# Minibinder design against a Ferrimonas ATP-binding protein

Target, an ATP-binding protein from Ferrimonas (possibly a single domain of it): MNKELQLCGEANYETVALIAKAVSGMYHLTALPAVDIDMVELAVVEIGNNAVEHAYEERAGHQLWAGFKCNDNRVTITISDCGSSMPKEIVEELQQRDIPELDPDDPSTWNTSGRGFGIINQVMDEVLYYQEDGKNHFRMIKHVTP

Starting minibinder: DLEEFFEEFEDTPLDIELDDDDDDELKEILKEILKAMKEEVKKEKKDTKIEIMLKSDDGHLPVEIIFTHKPDDQ

Structure prediction before any mutation:
Amino acid sequence: MNKELQLCGEANYETVALIAKAVSGMYHLTALPAVDIDMVELAVVEIGNNAVEHAYEERAGHQLWAGFKCNDNRVTITISDCGSSMPKEIVEELQQRDIPELDPDDPSTWNTSGRGFGIINQVMDEVLYYQEDGKNHFRMIKHVTP
Amino acid sequence: DLEEFFEEFEDTPLDIELDDDDDDELKEILKEILKAMKEEVKKEKKDTKIEIMLKSDDGHLPVEIIFTHKPDDQ
């Protein structure tokens, strides 16, 4: 059975937190295989905060979009913005799943892990970052497997 | 049933309108989403507006929600 949730609000930390709760709540309702709902919520927070902090540089007056779609075999979560795109090097690391393990004693490991992308590897099967019609889209996919 | 649910948000008023003809399944989904957001809404220091659209194979439910920060009163 197909279900979809779409949300839109101002691109600020308060809206990101609310969107993350809404998306994790929707995921909980899907009755799909168990996943750590708290980690899904945190992943959404980190992606949304990246849009606020980097795409919009904390400037007011911009919007953030979130989408949740599910069917019998997958969940797709998309966070979208109209701001500046992520650096190409970071996108390549993210999409190749080449995110270094966080080592608190080794600052060179903090760059991508400091953005919270390591959590995405723990909960999601696929990650895409792309531009379409003037928007940046951060898409995460979880497959339902027997 | 919705009136009882909105009483749970008495400390954080919602500006929302639902039609009696709206899909009951989508209304229940919306209610669960709002429950998930409830504690985070209490932490907010300012009014927050969120537009929500729920869809299923059988219908859709567009909602505009304003979460109002209740000022401290004596």
């Amino acid at each position: 059975m197909n279900k979809e949730l779409q949300l839109c609000g101002e691109a600020n930390y308060e809206t990101v937190a609310l969107i993350a709760k809404a998306v994790s709540g929707m995921y909980h309702l899907t009755a799909l295989p168990a996943v750590d709902i708290d980690m899904v919520e945190l992943a959404v927070v980190e992606i949304g905060n990246n849009a606020v902090e980097h795409a919009y540089e904390e400037r007011a007056g911009h919007q953030l979009w979130a989408g949740f779609k599910c069917n019998d075999n997958r969940v797709t979560i998309t966070i979208s913005d109209c701001g500046s795109s992520m650096p190409k090097e970071i996108v390549e690391e993210l999409q190749q799943r080449d995110i270094p393990e966080l080592d608190p004693d080794d600052p060179s490991t903090w760059n991508t892990s400091g953005r919270g992308f390591g959590i995405i590897n723990q909960v999601m099967d696929e990650v895409l970052y792309y531009q379409e019609d003037g928007k940046n889209h951060f898409r995460m996919i979880k497959h339902v497997t027997p | 049933d919705l009136e009882e649910f909105f009483e749970e948000f008495e400390d954080t008023p919602l500006d929302i309108e639902l039609d009696d003809d709206d899909d009951d399944e989508l209304k229940e989904i919306l209610k669960e989403i709002l429950k998930a957001m409830k504690e985070e809404v209490k932490k907010e220091k300012k009014d927050t507006k969120i537009e929500i659209m729920l869809k299923s194979d059988d219908g859709h439910l567009p909602v505009e929600i304003i979460f109002t920060h209740k000022p401290d009163d004596q």

All structures and changes in binding reported here were predicted, not measured.

## 1. E32M/M37Y/K55N

In the binder's second helix, E32 lay against target L29, and M37 against target L18, K21 and A22. Binder K55, in the first strand, paired backbone to backbone with target E4. Per the model, these swaps probably impaired recognition severely, so the starting design remained the current lead. No reliable complex emerged. Tyrosine may have been too bulky for the space M37 filled.

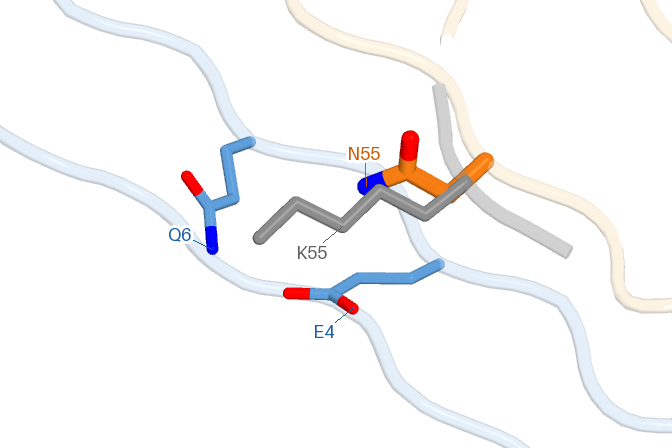
K55N beside target E4 and Q6, with the old side chain gray, the new one orange and target residues blue. In every panel, a dashed line is a polar contact in that particular model; some don't hold up in repeat predictions, and the text doesn't count them.

## 2. E25Y/E40D/K55W

Binder helix residue E25 formed a salt bridge with target K3, E40 touched target A17, L18 and K21, and K55 paired with target E4. Set against the current lead, the variant's predicted binding was far inferior. Y25 hydrogen-bonded to K3, D40 reached only K21, and W55 kept the pairing while touching target Q6. Losing the salt bridge and shortening residue 40 may both have hurt.

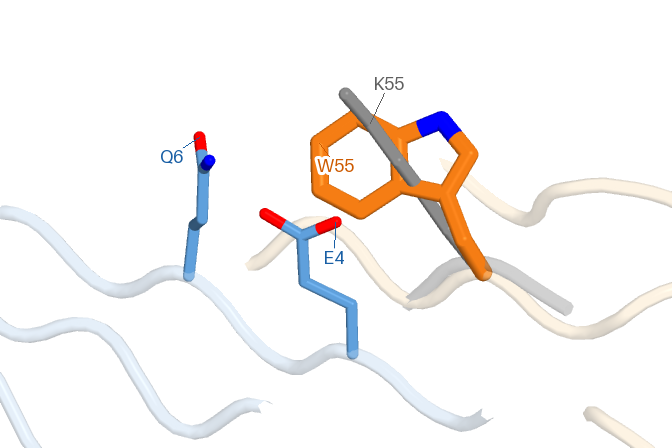
K55W with target E4 and Q6.

## 3. I33L/E51F/L54F

Binder I33, on the helix, touched target L5 and A22. On the strand, E51 paired with the backbone of target C8, and L54 touched target L5. The variant was predicted to perform much worse than the current lead. L33 and F51 kept those contacts, and F54 added target K3 and M26. However, binder I29 lost target M26 and binder E32 lost target L29, suggesting that the ring crowded the helix aside.

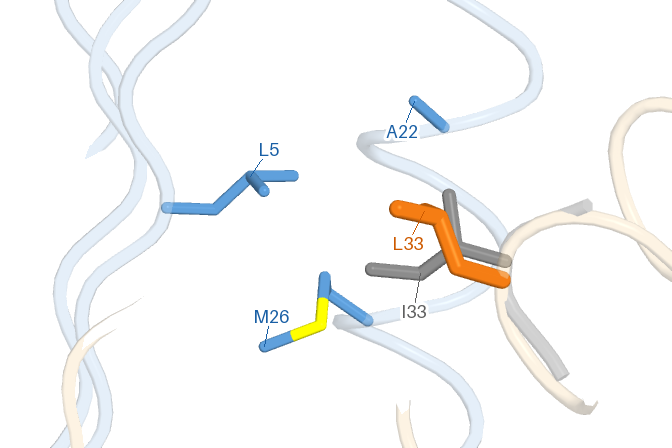
I33L among target L5, A22 and M26.

## 4. K49R/I52F/L54A

Along the binder strand, K49 only grazed target C8, G9 and E10, while I52 and L54 rested on target L7 and L5, respectively. The computed outcome was a steep decline in binding. R49 stayed peripheral, F52 spanned L5 and L7, and A54 scarcely reached the target. A larger side chain at 52 apparently could not replace the leucine at 54, though it may also have been a poor fit itself.

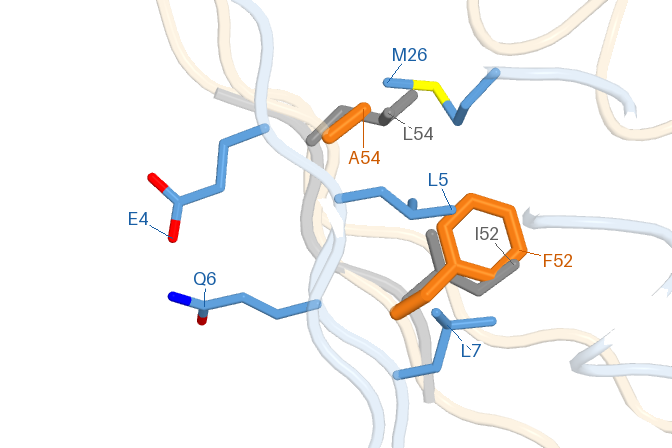
I52F and L54A with target E4, L5, Q6, L7 and M26.

## 5. I29M/I33V/K55R

Binder helix residue I29 touched target K3, M26 and L29, I33 touched target L5 and A22, and K55 paired with target E4. Predicted binding was essentially unaffected, and the current lead stood. M29 and R55 reproduced the old contacts, while V33 traded L5 for M26. Each swap preserved hydrophobic character or charge, which probably explained the tolerance.

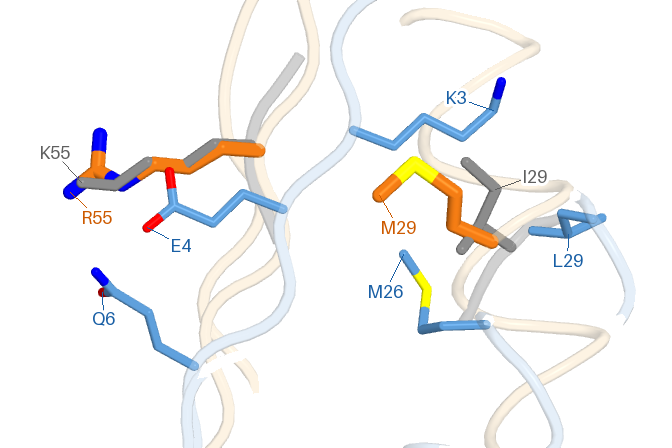
I29M and K55R with target K3, E4, Q6, M26 and L29.

## 6. I29S/E40F/D57G

Binder I29 covered target K3, M26 and L29, and E40 lay along target A17, L18 and K21. D57, in the loop after the binder's first strand, hydrogen-bonded to target N2. According to the model, recognition was probably badly impaired. The variant could not be placed with confidence. Serine offered little hydrophobic cover and glycine had no side chain to bond with, so either could have contributed.

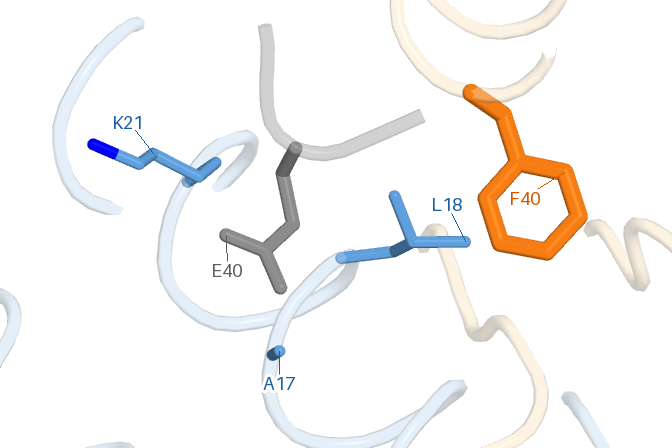
E40F overlaid on the earlier design's pose, with target A17, L18 and K21.

## 7. I33N/E51K/D57Q

Binder I33 sat against target L5 and A22, E51 paired with target C8, and D57 bonded to target N2. Compared with the current lead, modelled binding was far inferior, and the binding mode was uncertain. N33 was a plausible cause, since a polar amide pays to shed water and would find few partners among leucine and alanine side chains.

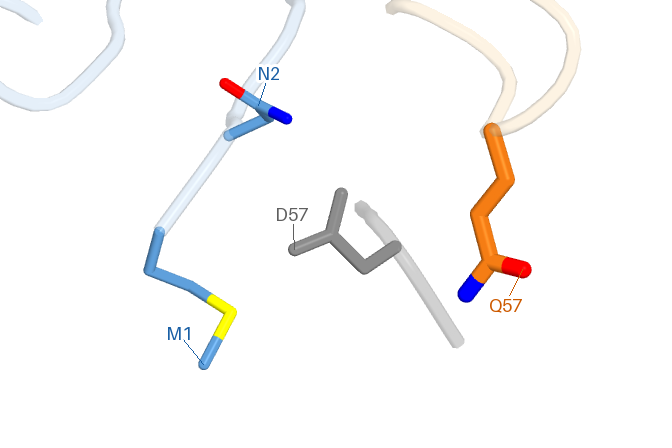
D57Q overlaid on the earlier design's pose, near target M1 and N2.

## 8. M37F/K55R/D57H

Binder M37 met target L18, K21 and A22, while K55 and D57 held target E4 and N2, respectively. In the prediction, the variant fared much worse than the current lead. It bound in a different orientation, with F37 against target L5, M26, L29 and F68, and neither R55 nor H57 in lasting contact. K55R had been tolerated in variant 5, so suspicion fell on the rigid ring at 37 or the lost aspartate at 57.

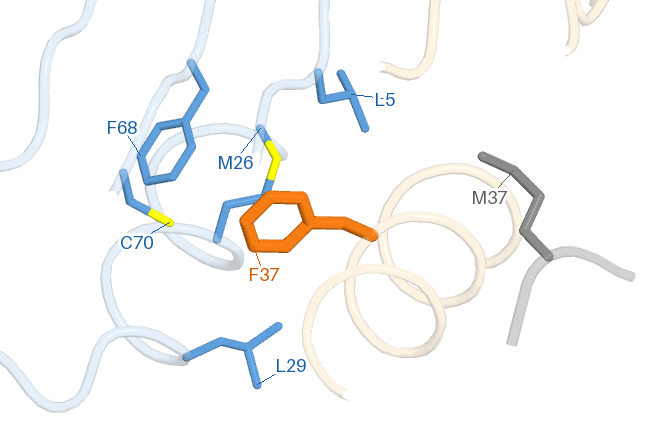
M37F with the old binder overlaid on the new pose, near target L5, M26, L29, F68 and C70.

## 9. L54N/S56N/F67Y

Binder L54 touched target L5, S56 touched target K3, and F67, on the binder's second strand, reached target L18. The predicted result was a sharp decline in binding, with no dependable complex. L54N and F67Y both brought polar groups to contacts with leucines, which probably disfavored burying them.

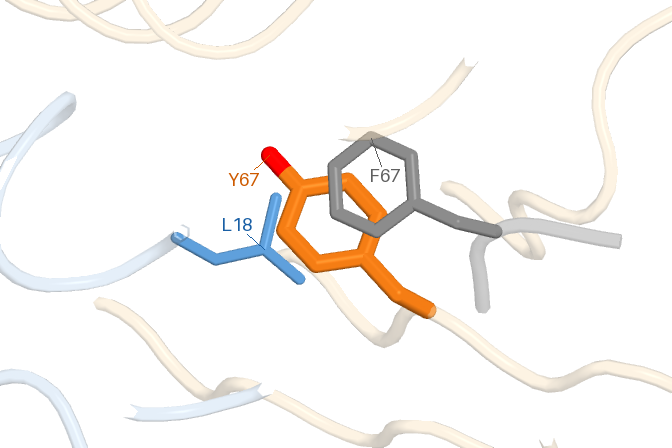
F67Y next to target L18.

## 10. A36R/K55M/D57M

Binder helix residue A36 only brushed target K21 and G25, K55 paired with target E4, and D57 bonded to target N2. Modelled binding suffered greatly, and the binder's position was unresolved. Arginine may have been repelled by K21, while the methionines removed a positive charge near E4 and a polar partner for N2.

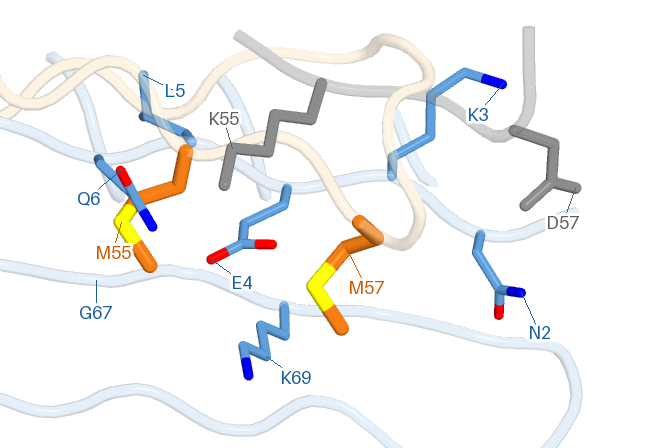
K55M and D57M overlaid on the earlier design's pose, with target N2 through Q6, G67 and K69.

## 11. E40M/I52K/K55R

Binder E40 touched target A17, L18 and K21, I52 rested on target L7, and K55 paired with target E4. Per the model, the swaps probably did serious harm to recognition. No trustworthy arrangement was found. I52K was the likeliest reason, as it would put a charge against hydrophobic L7.

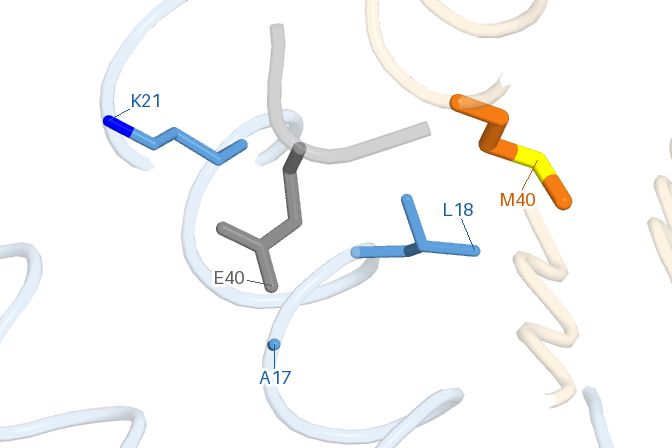
E40M overlaid on the earlier design's pose, with target A17, L18 and K21.

## 12. E51K/I52V/M53S

On the binder strand, E51 and M53 paired with the backbones of target C8 and Q6, respectively, with M53 also lying against Q6. I52 touched target L7. The variant's predicted binding was about indistinguishable from that of the current lead, which was kept. K51 and S53 retained the pairing, although S53 no longer lay against Q6 and V52 made only light contact. Positions 51 and 53 seemed to work mainly through their backbones, and valine at least kept 52 nonpolar.

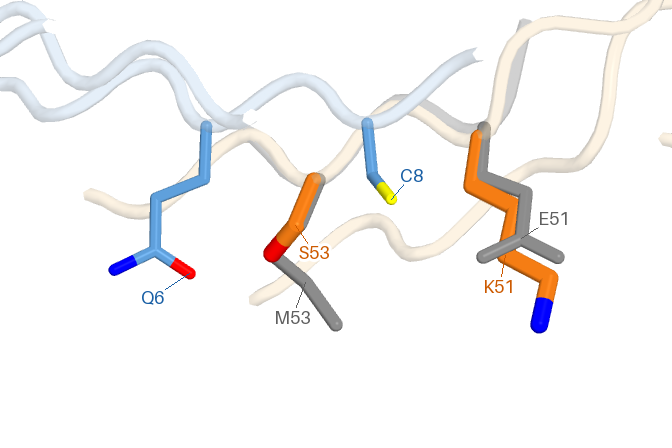
M53S and E51K with target Q6 and C8.

## 13. E25D/I50V/I52K

Binder E25 formed the salt bridge to target K3, I50 touched target L7 and L18, and I52 also met L7. Computed performance was far below the current lead's, and the complex was poorly defined. As in variant 11, lysine at 52 was the main suspect, though the shorter D25 and V50 may also have loosened contacts.

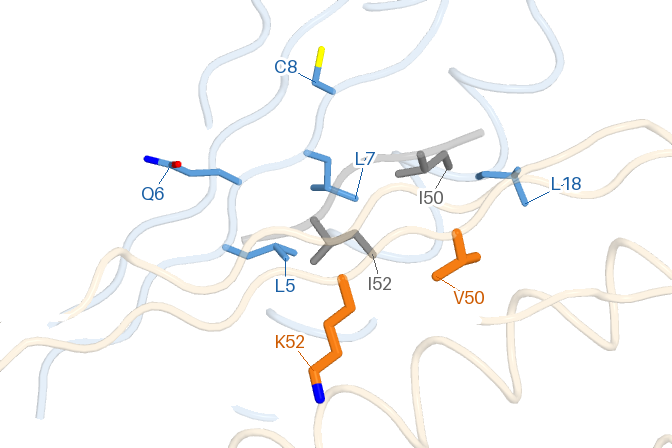
I50V and I52K overlaid on the earlier design's pose, with target L5 through C8 and L18.

## 14. E40R/E44Q/E51S

Binder E40 lay along target A17, L18 and K21. E44, in the loop after the helix, sat against the like-charged target E14, and E51 paired with target C8. The predicted outcome was an improvement, and this variant became the current lead.

R40 and S51 kept the earlier contacts. Q44 hydrogen-bonded to the backbone of E14 and touched L18, and binder I50 gained target T15. Replacing charge repulsion with a hydrogen bond was a plausible explanation, but no swap was tested alone.

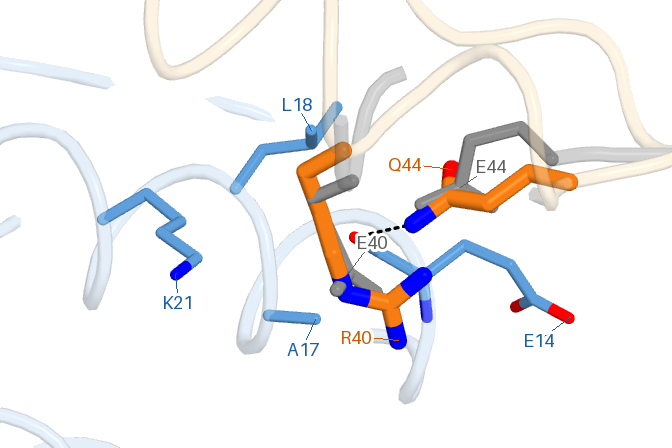
E40R and E44Q with target E14, A17, L18 and K21.

## 15. M37I/Q44M/I52E

In the current lead, binder M37 touched target L18 and A22, Q44 bonded to the backbone of target E14, and I52 met target L7. Predicted binding suffered heavily, and the swaps were dropped. The model gave no convincing placement. E52 would again bring a charge to L7, M44 could not make glutamine's hydrogen bond, and branched I37 may have fitted poorly.

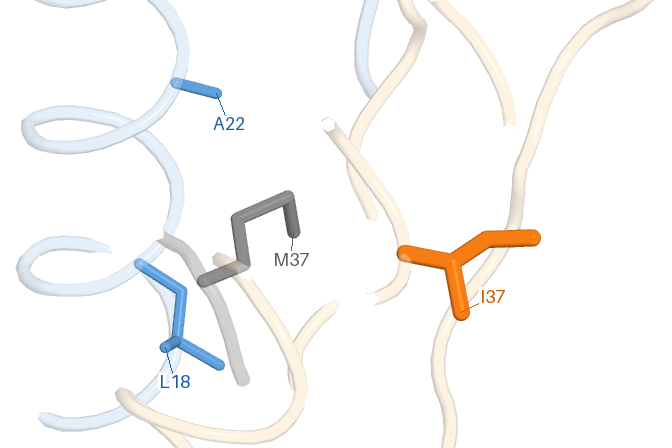
M37I overlaid on the earlier design's pose, with target L18 and A22.

## 16. I33V/A36L/V41A

On the current lead's helix, I33 touched target L5, A22 and M26, A36 skimmed target K21, and V41 touched target L18. Per the model, these swaps probably enhanced recognition, and they were kept.

V33 retained only A22, L36 lightly brushed K21 and G25, and A41 still met L18. Binder I29 gained target T30, and binder M37 shifted from target L18 to L7. Smaller side chains at 33 and 41 may have let the helix settle differently, but the contacts did not clearly explain the gain.

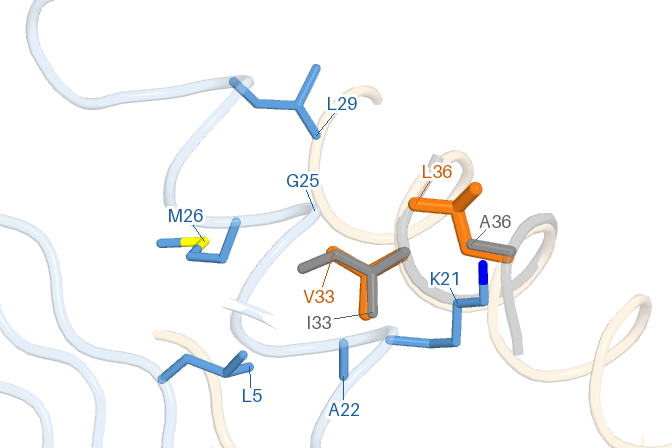
I33V and A36L with target L5, K21, A22, G25, M26 and L29.

## Final design and what the target favored

Variant 16 was the best overall, with a confidently modelled interface and better predicted binding than the start. It carried I33V/A36L/E40R/V41A/E44Q/E51S.

Final sequence: DLEEFFEEFEDTPLDIELDDDDDDELKEILKEVLKLMKERAKKQKKDTKISIMLKSDDGHLPVEIIFTHKPDDQ

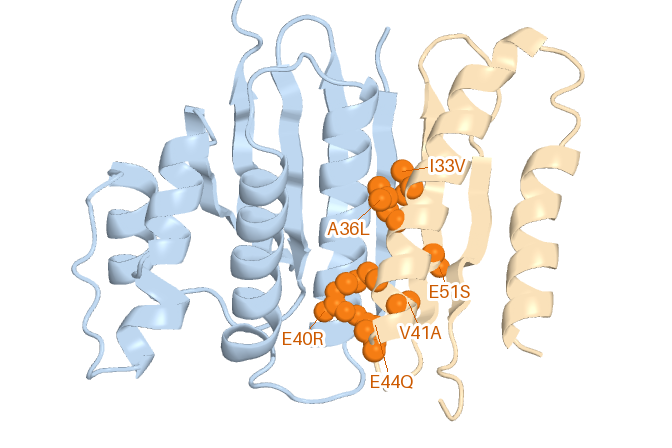
The final complex, with the target pale blue, the binder pale orange and side chains that differ from the start as orange spheres.

The predictions favored a binder strand paired with the target's strand, alongside a helix covering the neighboring hydrophobic surface. Because swaps always came in groups, individual preferences remained inferences.

Binder positions 51, 53 and 55 supplied backbone bonds to target C8, Q6 and E4. Side chains could vary at 51 and 53, while 55 did best with lysine or arginine. Aliphatic residues suited 50, 52 and 54, facing target L5, L7 and L18. On the helix, the model favored isoleucine or methionine at 29, valine or isoleucine at 33, methionine at 37, and a long side chain such as arginine at 40. At the edges, it favored E25 opposite target K3, D57 opposite target N2, and neutral Q44 beside target E14.

Swaps to avoid, judging by their association with large predicted losses, were charges at 52, polar residues at 29, 33 or 54, aromatic rings at 37 or 54, alanine at 54, and replacements of E25 or D57.